A binder on this helical site has to meet two kinds of chemistry at once. Leucine, alanine, glycine and cysteine offer nonpolar surface, while the glutamines and charged side chains among them are costly to take out of water unless they find a partner. The target is a ferritin-like domain-containing protein from Paraburkholderia, possibly a single domain of it, and the binder is a 118-residue nanobody. Every structure and binding effect described here is a computed prediction, not a measurement.

Target sequence: MTKPNEHLVDWLRDAYAIEKQAESMLKAQSSRLEHYPELRQRIDQHLEETLCQQALLEGCLDRLGSSPSAMKDLTGRIAAFGQAVGGMTMTDEVVRGAMRGYVFEQAELASYTALIAAARAVGDAKAVQCCEQMLPQELEMGRWLLDYLPDIVAAYMSRSADGRDDAKR

Starting nanobody: EVQLQASGGGLVQPGGSLRLSCAASGITSSILFISWYRQAPGKQREVVATIWDDGETTYQDSVEGRFTISRDMAKNTVYLQMNSLKPEDTAVYFCNAIVTFPPLRQYWGQGTQVTVSS

Predicted starting complex, target first:
Amino acid sequence: MTKPNEHLVDWLRDAYAIEKQAESMLKAQSSRLEHYPELRQRIDQHLEETLCQQALLEGCLDRLGSSPSAMKDLTGRIAAFGQAVGGMTMTDEVVRGAMRGYVFEQAELASYTALIAAARAVGDAKAVQCCEQMLPQELEMGRWLLDYLPDIVAAYMSRSADGRDDAKR
Amino acid sequence: EVQLQASGGGLVQPGGSLRLSCAASGITSSILFISWYRQAPGKQREVVATIWDDGETTYQDSVEGRFTISRDMAKNTVYLQMNSLKPEDTAVYFCNAIVTFPPLRQYWGQGTQVTVSS
């Protein structure tokens, strides 16, 4: 049977892999945005937050005698989930990208919520502290995306109504 | 806001020693841990040692027993004592701080070159 500490370590390694995927996704989103500067700015800010979270998780894993695994493959769960919800569309990429981003943030929020509970169950106060530092940033990013989504939609609809071929990004 | 000043690099023969310093200034009470990273030419940046706010330390396997990370709380300075240096330790060394308040953020010092060669 897997011991509780081994589950915590495995799940922290999974969180690290998810944050590497988030980095790649955020970079791709930022590079494609041309006419939505507030969204790009917030994505760039969250990219910096994501990089900091990677360093924090690495420190936490090092303390537990484990190395982060950028090769640990969680792409099937989080990436596929994000792609399925966001969908591929030619005309409303910015809107669907924002929706996909929100869903991804909710998945991260759930992951850190579960990690905090697991860390408490095994009595690892430093792991609790680490995960608690990341939770507010994911919550704030998710809230921001949801709150700003109507403005993104309004800007998209206005640009599309004017016949602009660049409305989607 | 935290500023980090790294220093102490240089040229040394194999088997030699160097001590790197990372002086922290600004609002330092929220630093959770400070790490030394290194980056050799053509390689990814990697963590070599970390010291937490409660004094706990961790080391990369390849440097354990040779490197010692420590701090002087009065000077807000973290040291990396590097002994028994090998050519593979040649890299640019950076210090990094993870700060928890407010908000969670990391800060980097400028790199300091360490070169180990005969």

Residues are numbered sequentially along each chain, not by an antibody scheme. Each candidate is made from the best design so far, called the parent, and compared with it. The first parent is the starting nanobody, which has no reliable modelled position on the target.

W52F, in CDR2, is likely a setback for predicted binding. Phenylalanine keeps an aromatic ring but gives up the size and NH group of the indole. Neither version docks convincingly, so no particular contact can be blamed, and Trp52 stays.

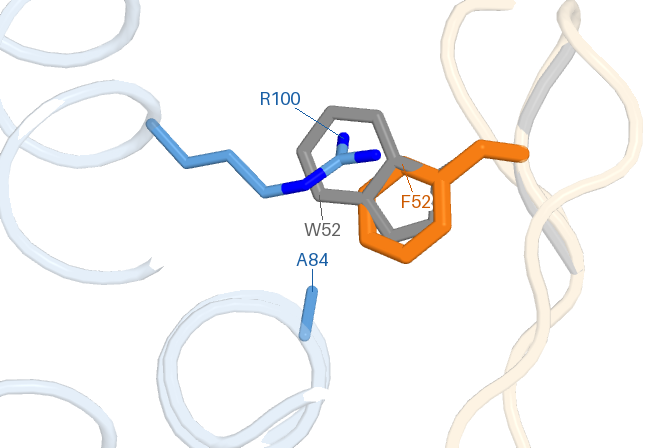
W52F near target Ala84 and Arg100, with the old binder laid onto the new pose and, as in every close-up, the old side chain gray, the new one orange and target residues blue. Each close-up shows one of several predicted models, with close polar atoms joined by dashes; the text follows the consensus of the predictions, so the two can differ.

The predicted affinity of the L32F variant, set against the parent, comes out behind. The replacement puts a bulkier, flatter hydrophobic group in CDR1. Placement is uncertain both before and after, leaving the decline unexplained, and the parent keeps Leu32.

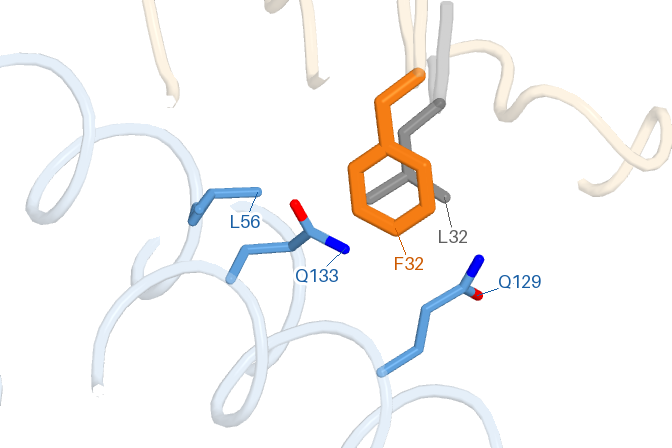
L32F with target Leu56, Gln129 and Gln133.

Variant L104F behaves in the model as a compromised binder. The same exchange of leucine for an aromatic ring, this time in CDR3, also leaves the nanobody without a settled position. There are no trustworthy contacts to interpret, and the replacement is dropped.

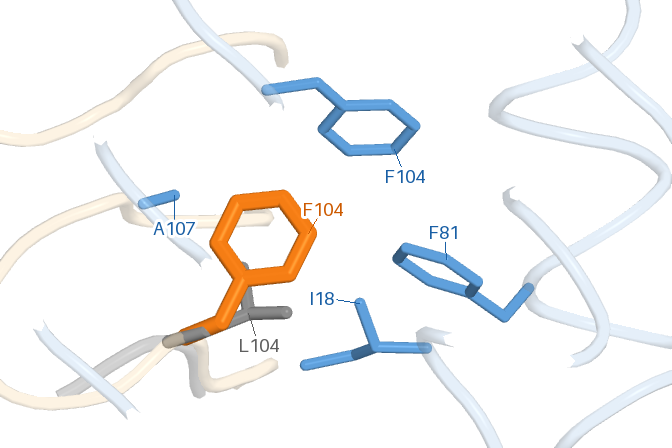
L104F near target Ile18, Phe81, Phe104 and Ala107, with the old binder laid onto the new pose.

Consider L104P. Relative to the parent, the predicted affinity is greatly raised. The nanobody now takes up a defined position, with Pro104 resting against target Leu56, Gln133 and Gln137. Proline offers a compact nonpolar ring and restricts the backbone, so it may hold CDR3 in a shape that fits the helices, which neither leucine nor phenylalanine would enforce. This candidate becomes the parent.

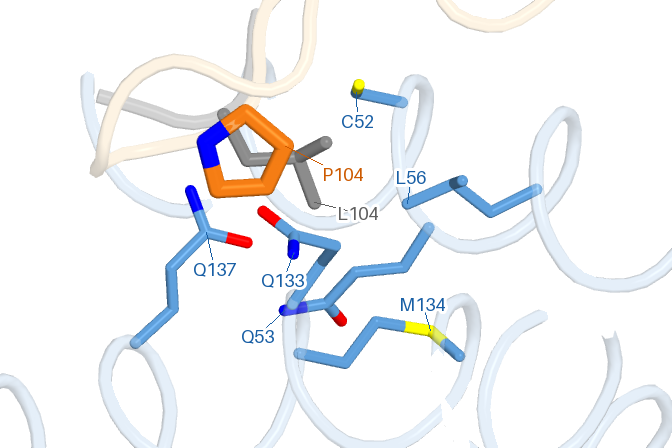
L104P with target Cys52, Gln53, Leu56, Gln133, Met134 and Gln137.

When D54E is introduced, the modelled complex is much weaker. In the parent, Asp54 of CDR2 forms a salt bridge with target Lys126, whereas the glutamate variant has no dependable docking arrangement. The charge is unchanged, which suggests that geometry matters: an extra methylene moves the carboxylate and gives it more freedom. Asp54 is retained.

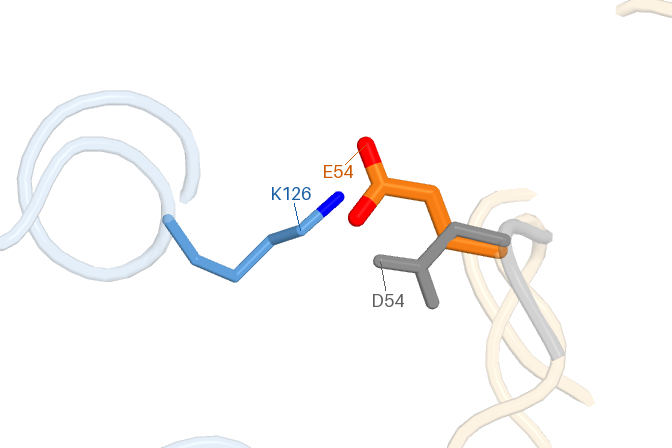
D54E with target Lys126.

With L32N, predicted binding gets much worse. Leu32 only grazes target Leu56, Gln129 and Cys130, yet putting a polar amide there leaves the whole complex uncertain. Such light contacts hardly account for the loss. The leucine may help shape CDR1 or shelter the edge of the interface, and it stays in the parent.

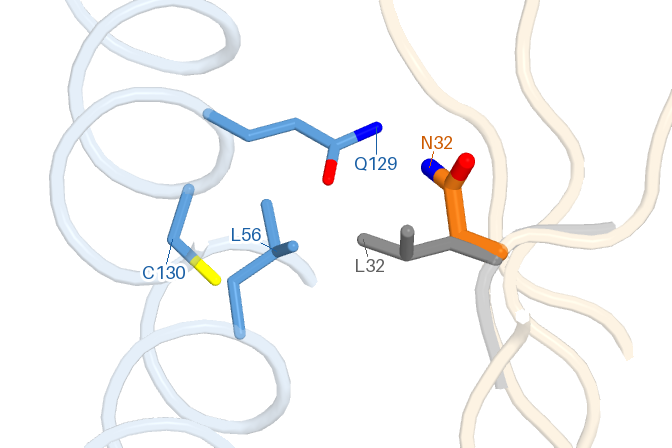
L32N with target Leu56, Gln129 and Cys130, the variant being laid onto the earlier design's pose.

Q106N is likely a major setback for modelled binding. Gln106 in CDR3 lies against target Cys52, and with asparagine the nanobody can no longer be placed reliably. The amide is preserved but the chain is one carbon shorter, so reach or nonpolar contact may be what is missing. The candidate is set aside.

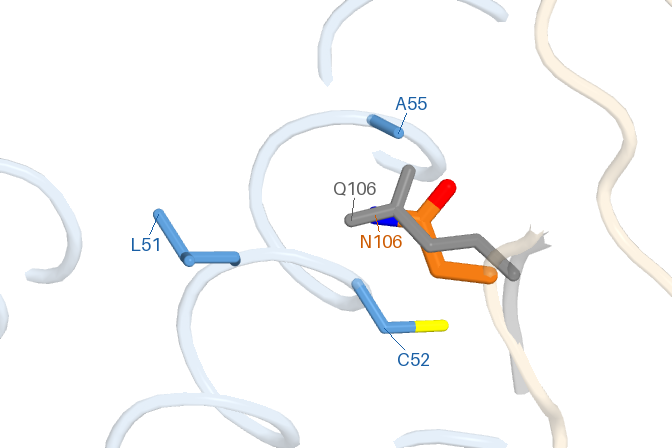
Q106N with target Leu51, Cys52 and Ala55.

The computed affinity of Q106K comes out behind that of the parent. Lysine keeps the contact with target Cys52 and adds one with Leu51, so a wider footprint does not help here. A plausible reading of both replacements is that this position needs length, which lysine has, but tolerates a charge poorly beside nonpolar residues. Gln106, long and neutral, remains.

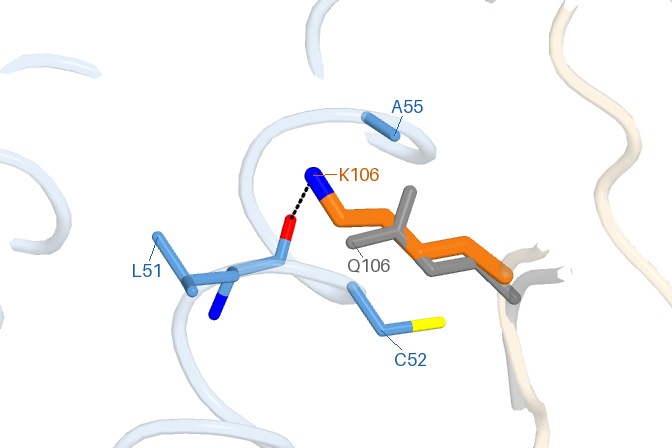
Q106K with target Leu51, Cys52 and Ala55.

Variant D54Q behaves as a severely compromised binder in the prediction. A neutral amide cannot reproduce the salt bridge from Asp54 to target Lys126, and the defined binding position disappears. Glutamine and glutamate are both longer than aspartate, so the two candidates point to a need for a short side chain without isolating the value of the charge. The parent is unchanged.

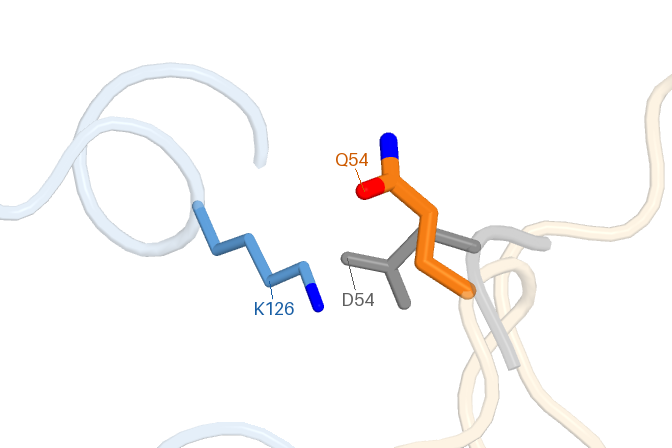
D54Q with target Lys126.

Consider F33I, which sharply lowers the predicted affinity. Phe33 in CDR1 covers target Leu56 and Gly59, while the isoleucine variant finds no convincing position. Glycine leaves an open patch on a helix that a flat ring can lie across, and a shorter, branched side chain probably cannot cover it as well. Phe33 is kept.

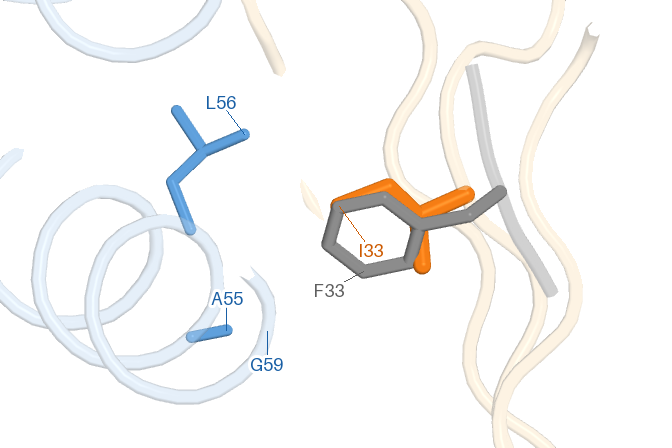
F33I with target Ala55, Leu56 and Gly59.

When F33Y is introduced, the predicted complex is far weaker. Tyrosine keeps the ring that meets target Leu56 and Gly59, but the docking again becomes unreliable. Its hydroxyl may lack room or a hydrogen-bonding partner. Together with the isoleucine result, this suggests a spot that needs both a flat shape and a nonpolar tip, and the parent keeps its phenylalanine.

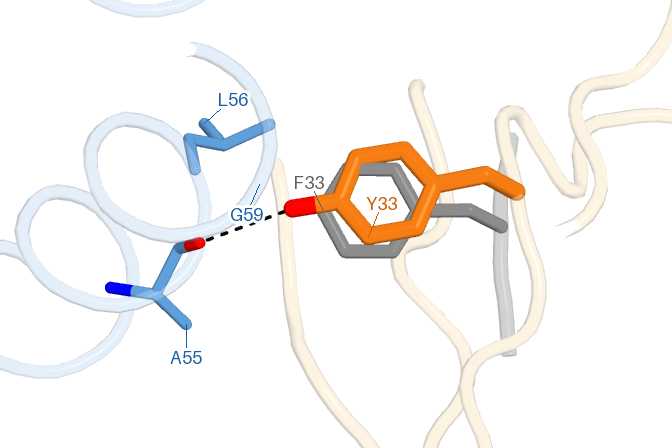
F33Y with target Ala55, Leu56 and Gly59.

When it comes to P103S, predicted binding gets better. Pro103 in CDR3 only brushes target Gln137, and serine makes no persistent contact with the target, so direct contacts do not explain the gain. Removing one of two consecutive prolines may let the loop settle more comfortably. This candidate becomes the parent, carrying P103S+L104P. In it, Pro104 lies against target Gln133 and Gln137 and its backbone hydrogen-bonds to Gln137.

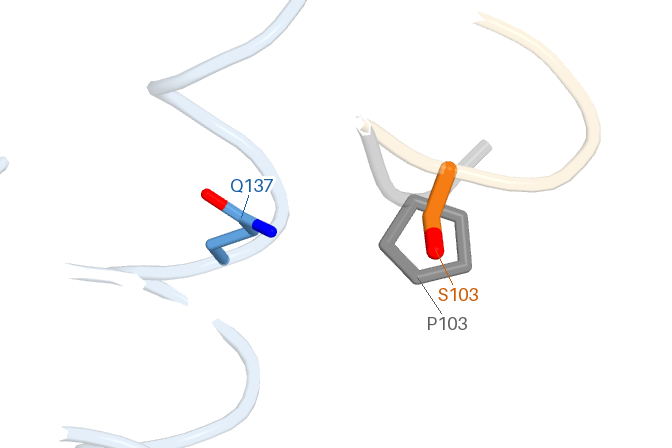
P103S with target Gln137.

P104T is likely a large setback for predicted affinity. Threonine keeps the backbone hydrogen bond to target Gln137, still lies against Gln133 and gains a hydrogen bond to it, but the side-chain contact with Gln137 goes.

The rest of the interface shifts too. Binder Leu32 meets target Gln129, binder Tyr37 hydrogen-bonds to target Glu58, and binder Gln106 hydrogen-bonds to the backbone of target Leu51. Against those gains, binder Val47 leaves target Glu58, binder Trp52 leaves target Gly59, and the salt bridge from binder Glu56 to target Arg63 breaks. Such scattered changes fit the idea that proline helps set how the whole nanobody sits, and Pro104 stays.

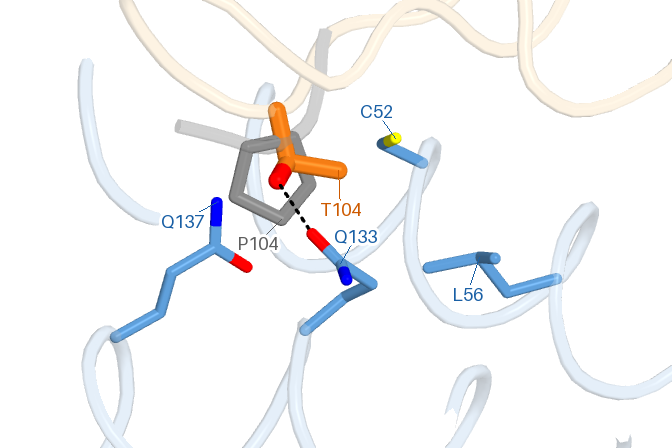
P104T with target Cys52, Leu56, Gln133 and Gln137.

The modelled affinity of T100N, set against the parent, comes out far behind. Thr100 in CDR3 sits snugly against target Gln133, and asparagine trades that fit for a hydrogen bond to the same residue. The salt bridge between binder Glu56 and target Arg63 is also lost. An exposed glutamine already hydrogen-bonds with water, so the new bond may be worth less than threonine's close fit. The replacement is not carried forward.

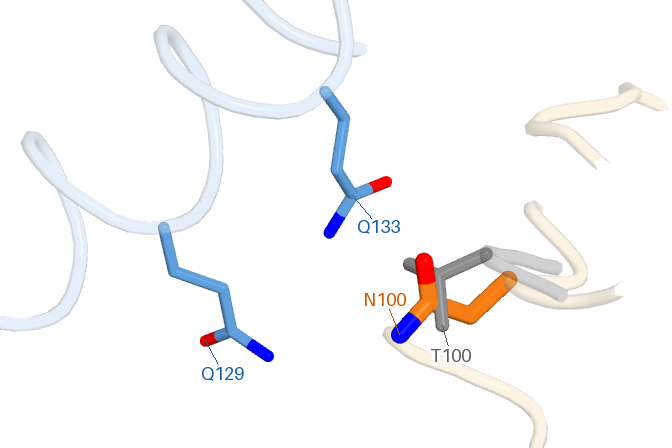
T100N with target Gln129 and Gln133.

Variant T58S behaves in the model as a much poorer binder. Thr58 in CDR2 rests against target Asp62 and Arg63, and serine keeps both contacts while adding a hydrogen bond to Asp62. Binder Tyr37 gains contact and a hydrogen bond with target Glu58, and framework Val47 reaches target Asp62. However, binder Trp52 comes away from target Gly59, and binder Glu56 loses its salt bridge to Arg63. Threonine's methyl group may help keep this side of the interface in register, and Thr58 is retained.

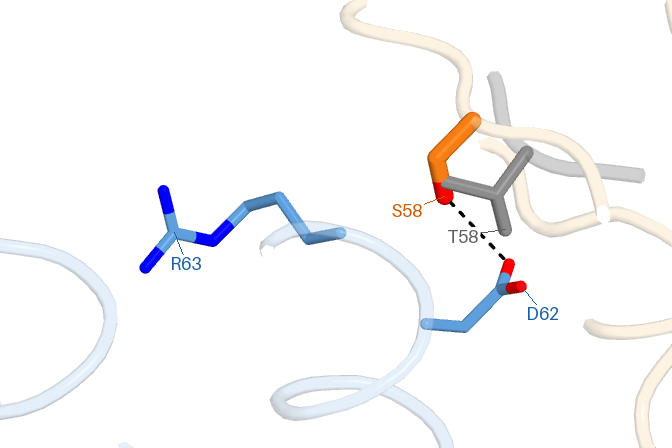
T58S with target Asp62 and Arg63.

Consider P104S. Relative to the parent, the computed affinity is greatly lowered. Serine hydrogen-bonds to target Gln133 and preserves the backbone bond to Gln137, but gives up proline's close fit against both. Once more, binder Glu56 loses its salt bridge to target Arg63. As with threonine, a hydroxyl seems a poor substitute for the ring's shape and rigidity, so the parent stands.

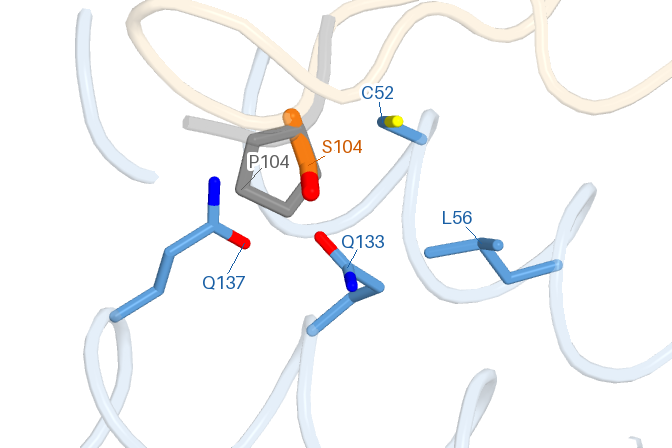
P104S with target Cys52, Leu56, Gln133 and Gln137.

The best design overall is P103S+L104P. It is predicted to bind far better than the starting nanobody, although its modelled interface carries only moderate confidence.

Final nanobody: EVQLQASGGGLVQPGGSLRLSCAASGITSSILFISWYRQAPGKQREVVATIWDDGETTYQDSVEGRFTISRDMAKNTVYLQMNSLKPEDTAVYFCNAIVTFPSPRQYWGQGTQVTVSS

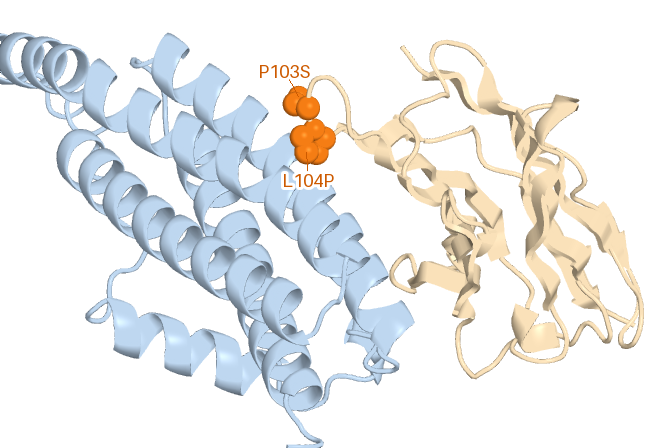
The whole final complex, with the target pale blue, the binder pale orange and the side chains changed by P103S+L104P shown as orange spheres.

For this target, the predictions favor close-fitting cover of the nonpolar helical surface. Binder position 33 needs an unsubstituted phenyl ring over target Leu56 and Gly59, and position 106 a long, neutral side chain at target Cys52. Leucine is preferred at binder position 32 despite its light contact. Binder Ile98 lies against target Cys52, Ala55 and Leu56, and binder Val47 against target Glu58, though neither is varied here. Binder Trp52 spans target Gly59, Arg63, Lys126 and Cys130, but its only replacement comes before a defined complex exists.

At target Gln133 and Gln137, the predictions favor proline at binder position 104 and threonine at 100, with serine ahead of proline at 103. At the charged edge, they favor the short Asp54 opposite target Lys126, Thr58 against target Asp62 and Arg63, and an arrangement that lets binder Glu56 pair with both Arg63 and Lys126. The changes to avoid are lengthening binder residue 54, shortening or charging 106, altering the ring at 33, and giving up shape for an extra hydrogen bond. At binder positions 58, 100 and 104, each such new bond comes with loss of the salt bridge to target Arg63 and much weaker predicted binding.